# Redesigning a minibinder for ribosomal protein bS20

One arginine stands out at this site on bS20, a protein of the bacterial small ribosomal subunit: it forms salt bridges with three acidic side chains of the starting 91-residue minibinder.

Target sequence: MAHSKSAKKRIRQNEKRRLHNKALRSAAKTAIKKVMSAIEEGNLEEAKKLLPYAQKKIDKACKRNVIHKNNGARKKSRLYRLVQSISESKEES

Starting binder: SEEEERRRRARERYKRFFKRLIRRNMKVIKSIDRDLFRVLKLAIVWIVIGMAIEAPDDGSDDAIDFDDLIDLVEEGLEELEREYDRLQDDA

Modelled complex:
């Protein structure tokens, strides 16, 4: 049913996107379980170790994927402000 | 109007996700101290933003506006914090 190169490419991209989204959902479920498991065990140090790594991953993904586009600087500033507000509360502990 | 309805449906989907997350993890939320609660909030930001950043932006139903997403995350965290404070006061 692909009459043009654009239609054929779009079908292939949709399939890739579907598989990627499934992998992301699986990774998100695993990350939630790891954090919750550390918390249930009372292992504050293990839970804290996961956090800086996750923050670095978010920062890199935001730079490359979504925030790189036209309104990227404003969107990046909004995200950083949210993360900073949560982290500042942590500093008092 | 149809675009606004699609945008509204995407926001409702994310709102439902947050409500289910809180409901399913009430037991853990009830029992953690302030330090672990901050870790939980940061984990939620990471997971939700990561899901949305990797979603396609070609106008599909899965696409959500980034400003709407941040608004929803802020609202969800405020609700979560309210519930946490309530449960700590009752303990």
């Amino acid at each position: 049913m692909a009459h043009s190169k654009s239609a054929k490419k779009r079908i292939r991209q949709n399939e890739k996107r579907r598989l990627h989204n499934k992998a992301l959902r699986s990774a998100a479920k695993t990350a939630i379980k790891k954090v919750m498991s550390a918390i249930e065990e009372g292992n504050l140090e293990e839970a804290k170790k996961l956090l800086p790594y996750a923050q670095k991953k978010i920062d890199k993904a935001c730079k490359r994927n979504v925030i790189h586009k036209n309104n990227g600087a404003r969107k990046k500033s909004r995200l950083y402000r949210l993360v900073q507000s949560i982290s500042e509360s942590k500093e008092e502990s | 109007s149809e675009e606004e309805e699609r945008r509204r449906r995407a926001r409702e989907r994310y709102k439902r996700f947050f409500k289910r997350l809180i409901r399913r993890n009430m037991k853990v939320i009830k029992s953690i101290d302030r330090d672990l609660f901050r870790v939980l909030k940061l984990a939620i930001v990471w997971i939700v933003i990561g899901m949305a950043i990797e979603a396609p932006d070609d106008g599909s139903d899965d696409a959500i506006d980034f400003d709407d997403l941040i608004d929803l995350v802020e609202e969800g965290l405020e609700e979560l914090e309210r519930e946490y404070d309530r449960l700590q006061d009752d303990a």

That arginine, target Arg78, meets Asp67, Asp71 and Glu74 on the binder's third helix, while the second helix lies along a largely hydrophobic surface. All structures and binding effects here, however believable, are computed rather than measured. Every substitution is in the binder, and each mutant is compared with the working design, the best so far.

## Arginine 38 to glutamate, isoleucine 44 to phenylalanine, isoleucine 53 to valine

Problem: What do these second-helix substitutions do?

Solution: The mutant is predicted to bind far better and becomes the working design. Glu38 loses a hydrogen bond to target Ser89, Phe44 grazes target Met36, and Val53 stays against target Ala61 and Cys62. New packing elsewhere may contribute, but no substitution can be credited alone.

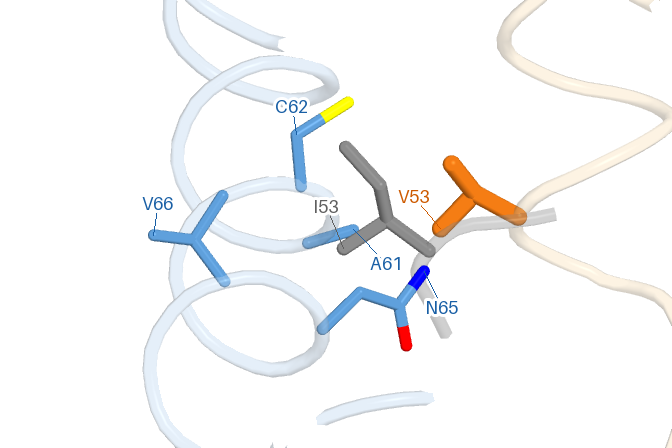
Isoleucine 53 to valine near target Ala61 and Cys62, with the old side chain gray, the new orange and the target's residues blue. Here and below, any dashes link polar atoms that lie close in one sampled model; the text counts only contacts that most of the models share.

## Leucine 42 to histidine, alanine 43 to tryptophan, valine 53 to glutamine

Problem: How does the second helix respond to more polarity and bulk?

Solution: This is a far poorer predicted binder. His42 keeps leucine's hydrophobic neighbors, Trp43 presses on target Val35 and Leu50, and Gln53 loses target Cys62. The binder shifts and sheds contacts with target Leu79, suggesting a mismatch in size or polarity.

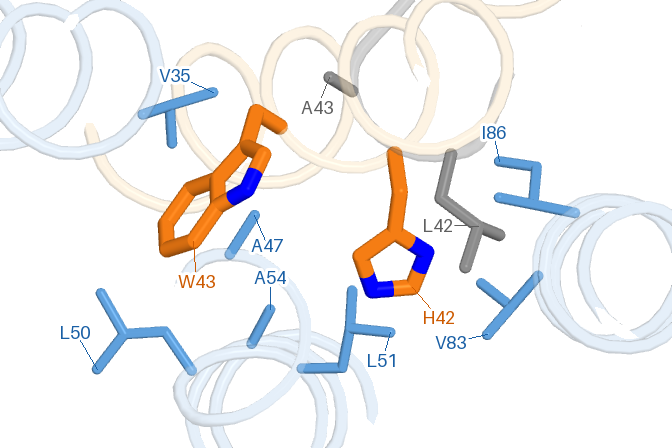
Leucine 42 to histidine and alanine 43 to tryptophan near target Val35, Leu51 and Val83.

## Leucine 36 to alanine, valine 39 to phenylalanine, glutamate 74 to aspartate

Problem: What if sizes change but charges stay?

Solution: Predicted binding is far worse, with no reliable placement of the binder. Previously, Leu36 and Val39 met target Ile39, and Glu74 paired with target Arg78. Disturbing either patch could be responsible.

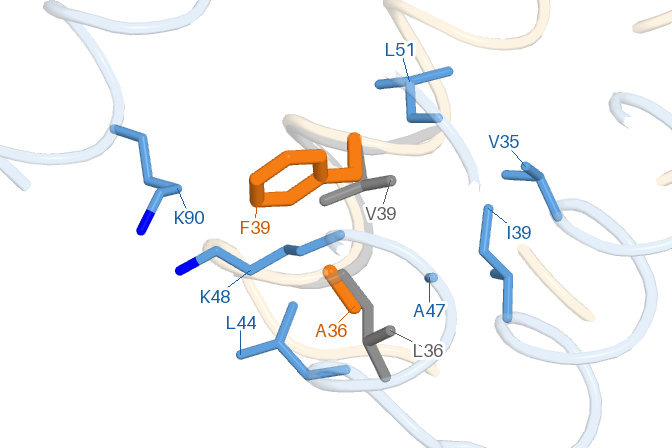
Valine 39 to phenylalanine and leucine 36 to alanine, overlaid on the earlier pose near target Ile39 and Leu44.

## Leucine 36 to glutamine, glycine 50 to glutamate, phenylalanine 66 to tyrosine

Problem: What comes of making these positions more polar?

Solution: The mutant is predicted to bind far worse, and its position is uncertain. Gly50 sat close to target Ile58, where a charged side chain may fit badly, though the other substitutions cloud that inference.

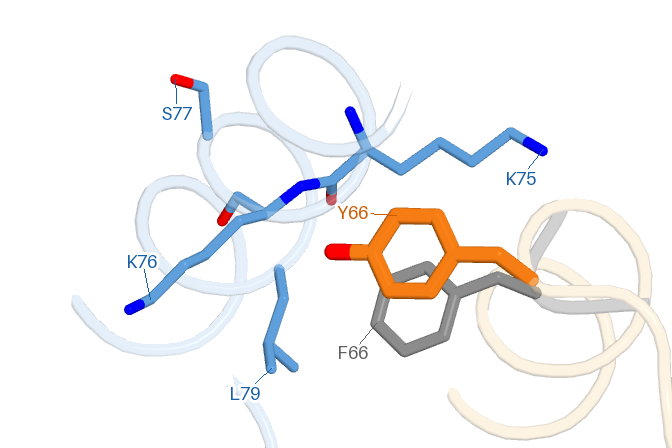
Phenylalanine 66 to tyrosine, overlaid on the earlier pose near target Lys75 and Leu79.

## Asparagine 25 to tyrosine

Problem: Does an aromatic ring suit this first-helix position?

Solution: It makes a far poorer predicted binder. Tyr25 rests on target Met36, which asparagine only brushed, while binder Leu40 loses that contact. The ring may displace useful packing in this particular design.

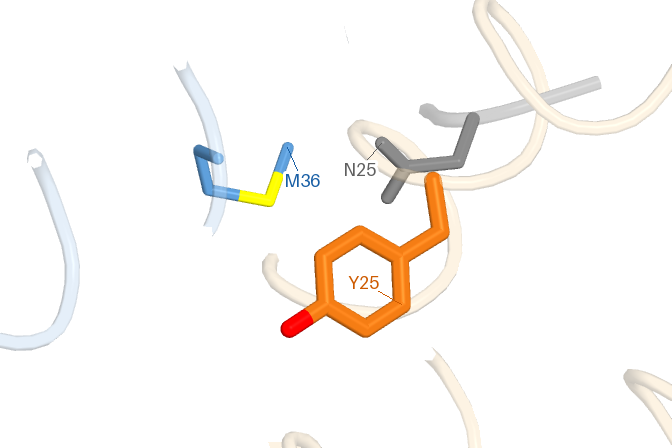
Asparagine 25 to tyrosine beside target Met36.

## Phenylalanine 66 to methionine

Problem: How does a flexible chain compare with a ring on the third helix?

Solution: The mutant is predicted to bind worse. Met66 keeps target Lys75 but loses Leu79, so the ring probably covers this patch more fully.

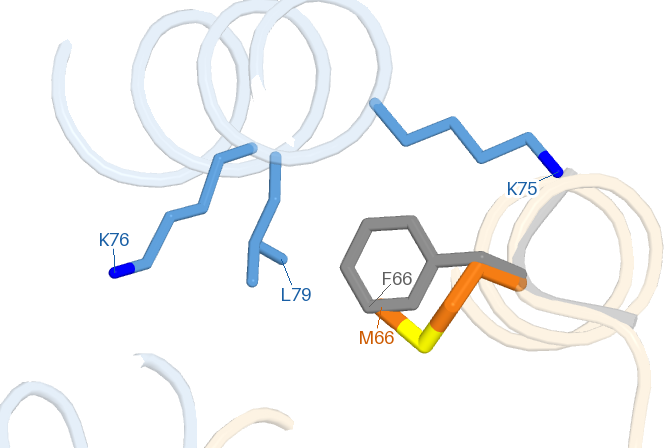
Phenylalanine 66 to methionine near target Lys75 and Leu79.

## Leucine 36 to glutamine, isoleucine 49 to valine, aspartate 57 to methionine

Problem: What if polarity is redistributed along the second helix?

Solution: The result is a better predicted binder, and all three substitutions carry forward. Gln36 retains only target Leu44, Val49 retains only target Leu79, and position 57 still lacks a steady partner. These contacts do not explain the gain, although a new salt bridge between binder Arg24 and target Glu40 may help.

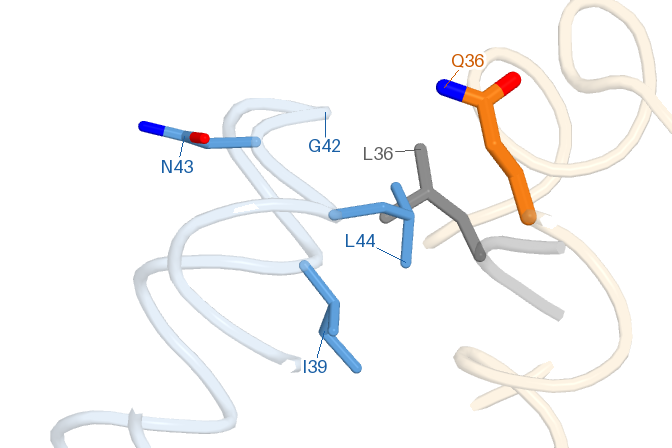
Leucine 36 to glutamine near target Ile39, Gly42 and Leu44.

## Aspartate 35 to glutamate

Problem: What does lengthening this second-helix acid do?

Solution: The mutant is predicted to bind far worse, with no dependable arrangement on the target. Asp35 only skimmed target Lys90, so the contacts leave this unexplained.

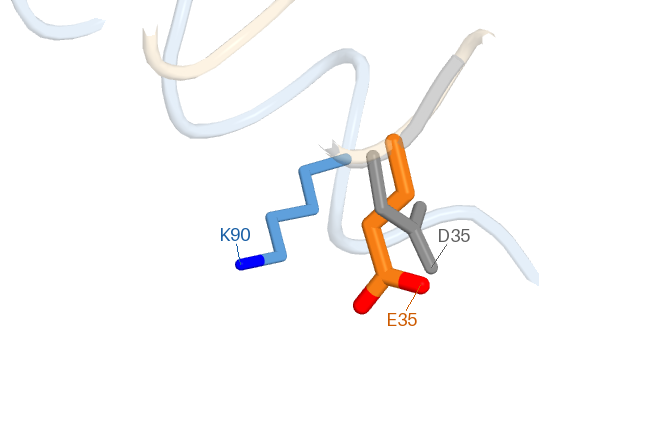
Aspartate 35 to glutamate, overlaid on the earlier pose beside target Lys90.

## Glutamate 54 to isoleucine

Problem: What if a second-helix acid becomes hydrophobic?

Solution: This mutant is predicted to bind better and becomes the working design. Like glutamate, Ile54 lies against target Lys29, perhaps suiting the lysine's hydrocarbon stem better. Nearby, binder Met51, Val53 and Met57 gain contacts with target Ile32, Ile58 and Arg25, respectively.

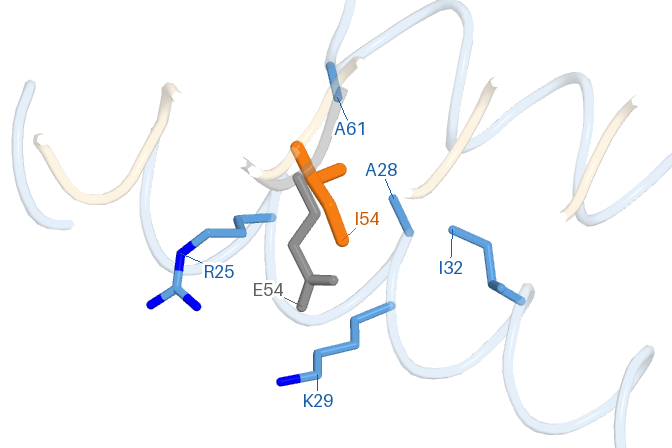
Glutamate 54 to isoleucine near target Arg25, Lys29 and Ile32.

## Arginine 24 to lysine, aspartate 35 to tryptophan, isoleucine 70 to glutamate

Problem: What follows from one substitution in each helix?

Solution: Predicted binding is far worse. Lys24 preserves the salt bridge to target Glu40, and Trp35 leans on target Lys90. Glu70 gains a salt bridge to target Arg78 but loses Leu79. Lost hydrophobic packing may outweigh the new charge pair, though position 35 is also suspect.

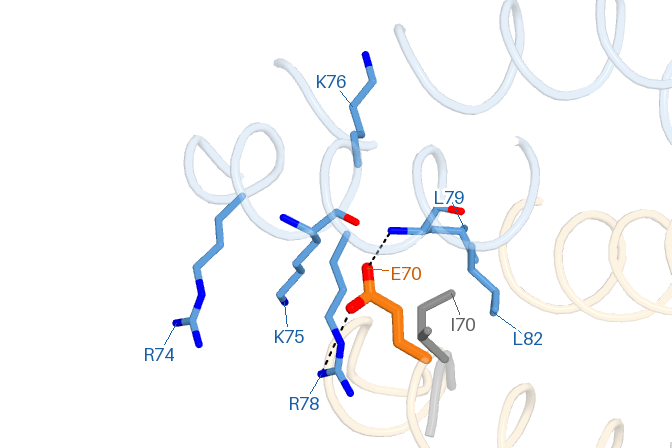
Isoleucine 70 to glutamate near target Arg78 and Leu79.

## Methionine 57 to glutamate

Problem: Does an acid suit the end of the second helix?

Solution: Predicted binding is about the same, so Met57 stays. Glutamate gives up its contacts with target Asn21, Arg25 and Ala61, implying that they contribute little.

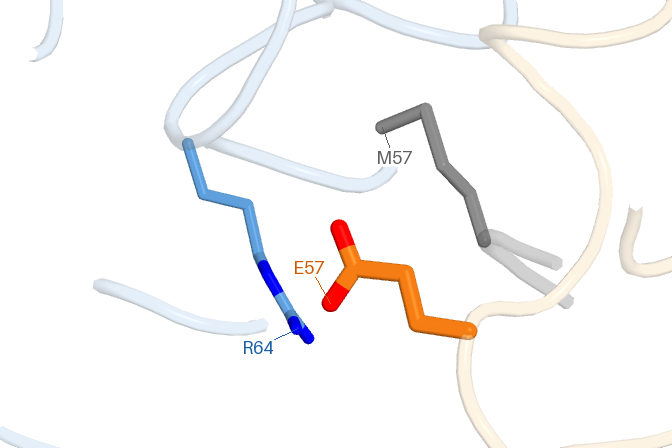
Methionine 57 to glutamate near target Arg64, with the old binder overlaid on the new pose.

## Asparagine 25 to tyrosine, aspartate 35 to serine, phenylalanine 66 to methionine

Problem: How do two earlier substitutions behave alongside a serine?

Solution: The mutant is a comparable predicted binder and is not kept. Tyr25 adds a hydrogen bond to the backbone of target Met36, Ser35 has no lasting partner, and Met66 again loses target Leu79. The earlier penalties at 25 and 66 seem to depend on context.

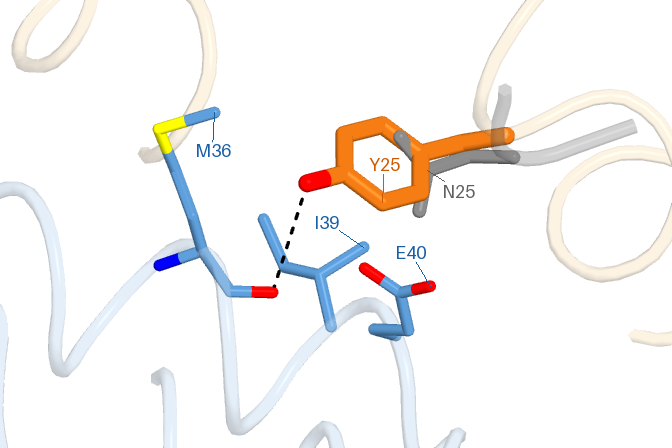
Asparagine 25 to tyrosine near target Met36, Ile39 and Glu40.

## Asparagine 25 to tyrosine, methionine 51 to arginine, isoleucine 70 to valine

Problem: What does that tyrosine do in different company?

Solution: Predicted binding holds level, and the working design stands. Tyr25 adds contact with target Glu40, Arg51 largely withdraws from target Ile32, and Val70 keeps isoleucine's partners. Gains and losses may cancel.

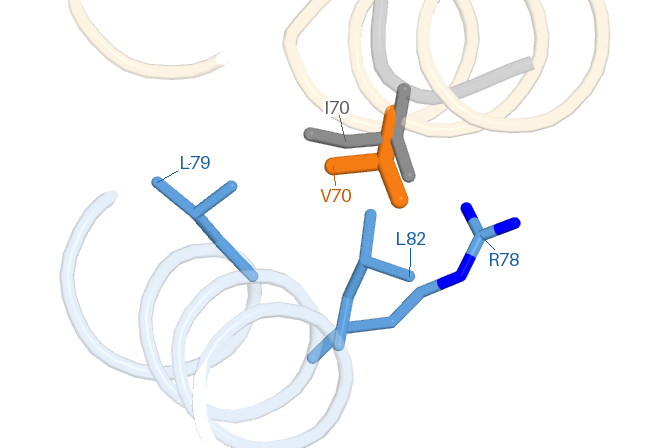
Isoleucine 70 to valine near target Arg78, Leu79 and Leu82.

## Isoleucine 70 to valine

Problem: What does this third-helix substitution do alone?

Solution: The mutant is predicted to bind about as well, and Ile70 stays. Valine still reaches target Arg78 and Leu79, so the extra carbon appears dispensable.

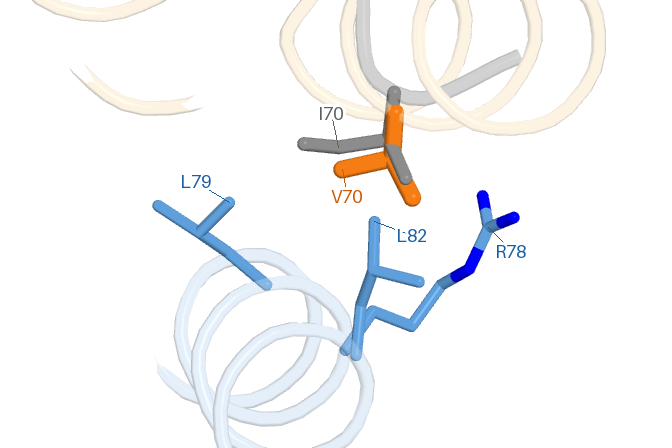
Isoleucine 70 to valine beside target Arg78 and Leu79.

## Glutamate 38 to arginine, isoleucine 70 to valine, aspartate 89 to alanine

Problem: What if the binder becomes less acidic?

Solution: Predicted binding is essentially unchanged, and nothing carries forward. Arg38 hydrogen-bonds to target Ser89, as glutamate did, and adds Ile86 and Ser87. Val70 loses target Leu79, while binder position 89 remains without a partner. Either charge seems acceptable at 38.

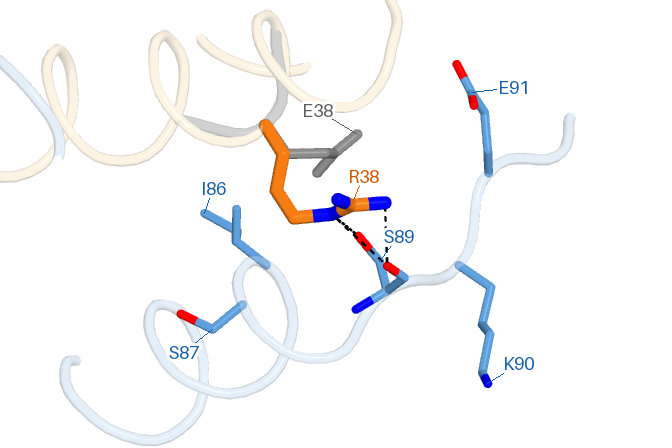
Glutamate 38 to arginine near target Ile86, Ser87 and Ser89.

## Glutamate 38 to tryptophan, valine 45 to isoleucine, proline 56 to threonine

Problem: How does the second helix fare with more bulk and no proline at 56?

Solution: This is a similar predicted binder, and it is set aside. Trp38 trades the hydrogen bond to target Ser89 for packing against Lys48 and Lys90. Ile45 settles on target Leu82 and Val83, and Thr56 reaches target Val66. Contacts lost at target Leu44 may offset these additions.

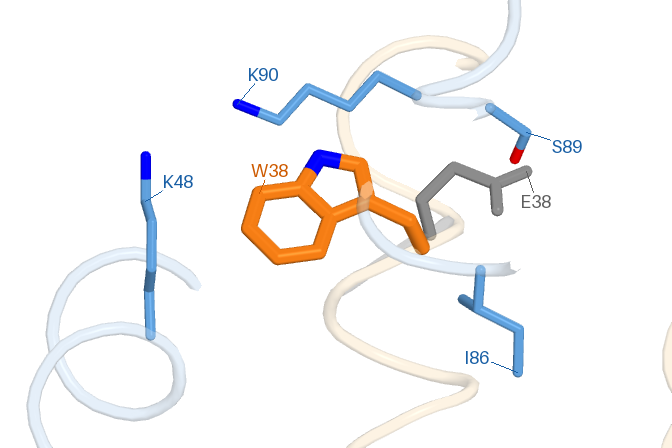
Glutamate 38 to tryptophan near target Lys48, Ser89 and Lys90.

## Tryptophan 46 to serine

Problem: What does a small polar residue do midway along the second helix?

Solution: The mutant is predicted to bind far worse. Trp46 spans target Leu51, Gln55, Ile58, Leu79, Tyr80 and Val83, whereas serine scarcely reaches Leu51 and Ile58. This probably leaves a largely hydrophobic pocket unfilled.

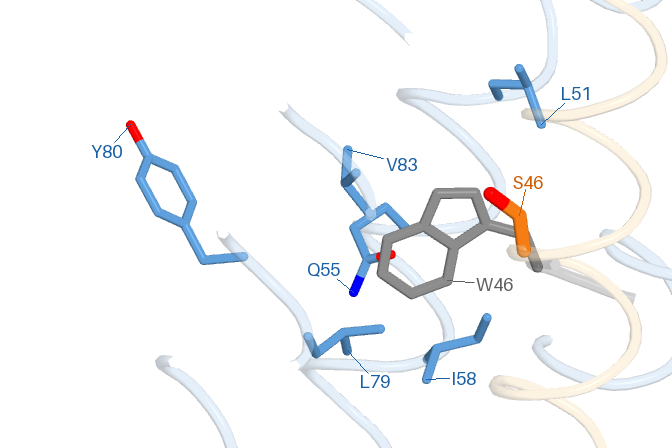
Tryptophan 46 to serine among target Leu51, Ile58, Leu79 and Tyr80.

## Methionine 51 to tyrosine

Problem: Does a ring suit this second-helix position?

Solution: Predicted binding stays about level, and Met51 remains. Tyrosine keeps target Ile32 and adds Met36 without evident benefit.

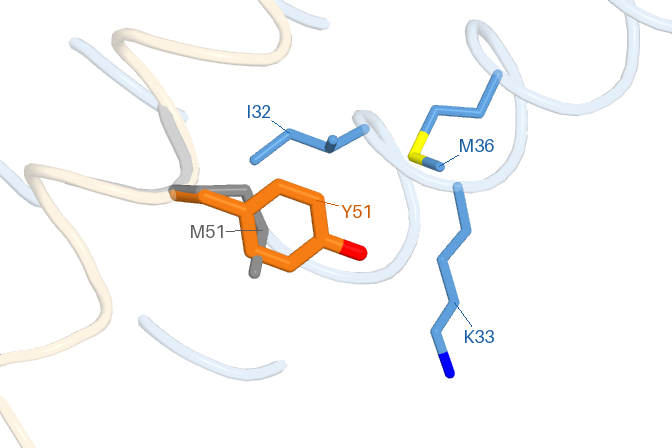
Methionine 51 to tyrosine near target Ile32 and Met36.

## What bS20 wants from a binder

The best design overall is the mutant that introduces Ile54, a far better predicted binder than the start. It also carries Gln36, Glu38, Phe44, Val49, Val53 and Met57.

Final sequence: SEEEERRRRARERYKRFFKRLIRRNMKVIKSIDRDQFEVLKLAFVWIVVGMAVIAPMDGSDDAIDFDDLIDLVEEGLEELEREYDRLQDDA

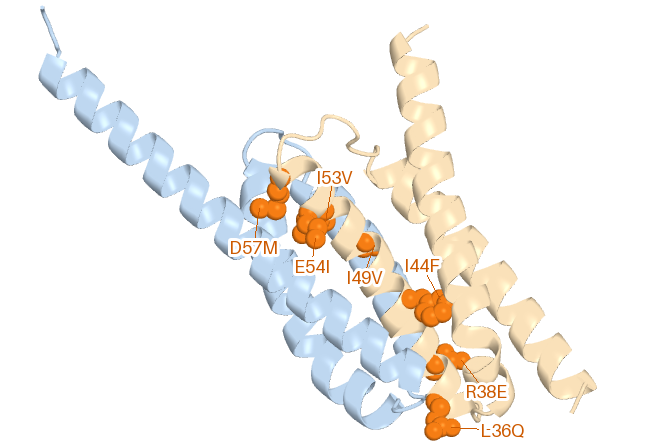
The final complex, with the target pale blue, the binder pale orange and side chains that differ from the start as orange spheres.

The predictions favor a hydrophobic face on the binder's second helix, centered on the large ring of Trp46. Leu42, Ile47, Val49 and Val53 extend that face, and isoleucine is preferred to glutamate at 54, even beside target Lys29. On the third helix, Phe66 and a branched hydrophobic residue at 70 cover target Leu79. Binder Asp67, Asp71 and Glu74 retain their salt bridges to target Arg78, although none is tested alone.

Binder positions 38, 51 and 57 appear tolerant, and extra contacts there need not improve predicted binding. The predictions disfavor serine at 46 and glutamate at 35 and, depending on context, tyrosine at 25 and methionine at 66. More tentatively, because the evidence comes from combined substitutions, they argue against bulky rings at 39 and 43 and polar or charged side chains at 42, 50, 53 and 70.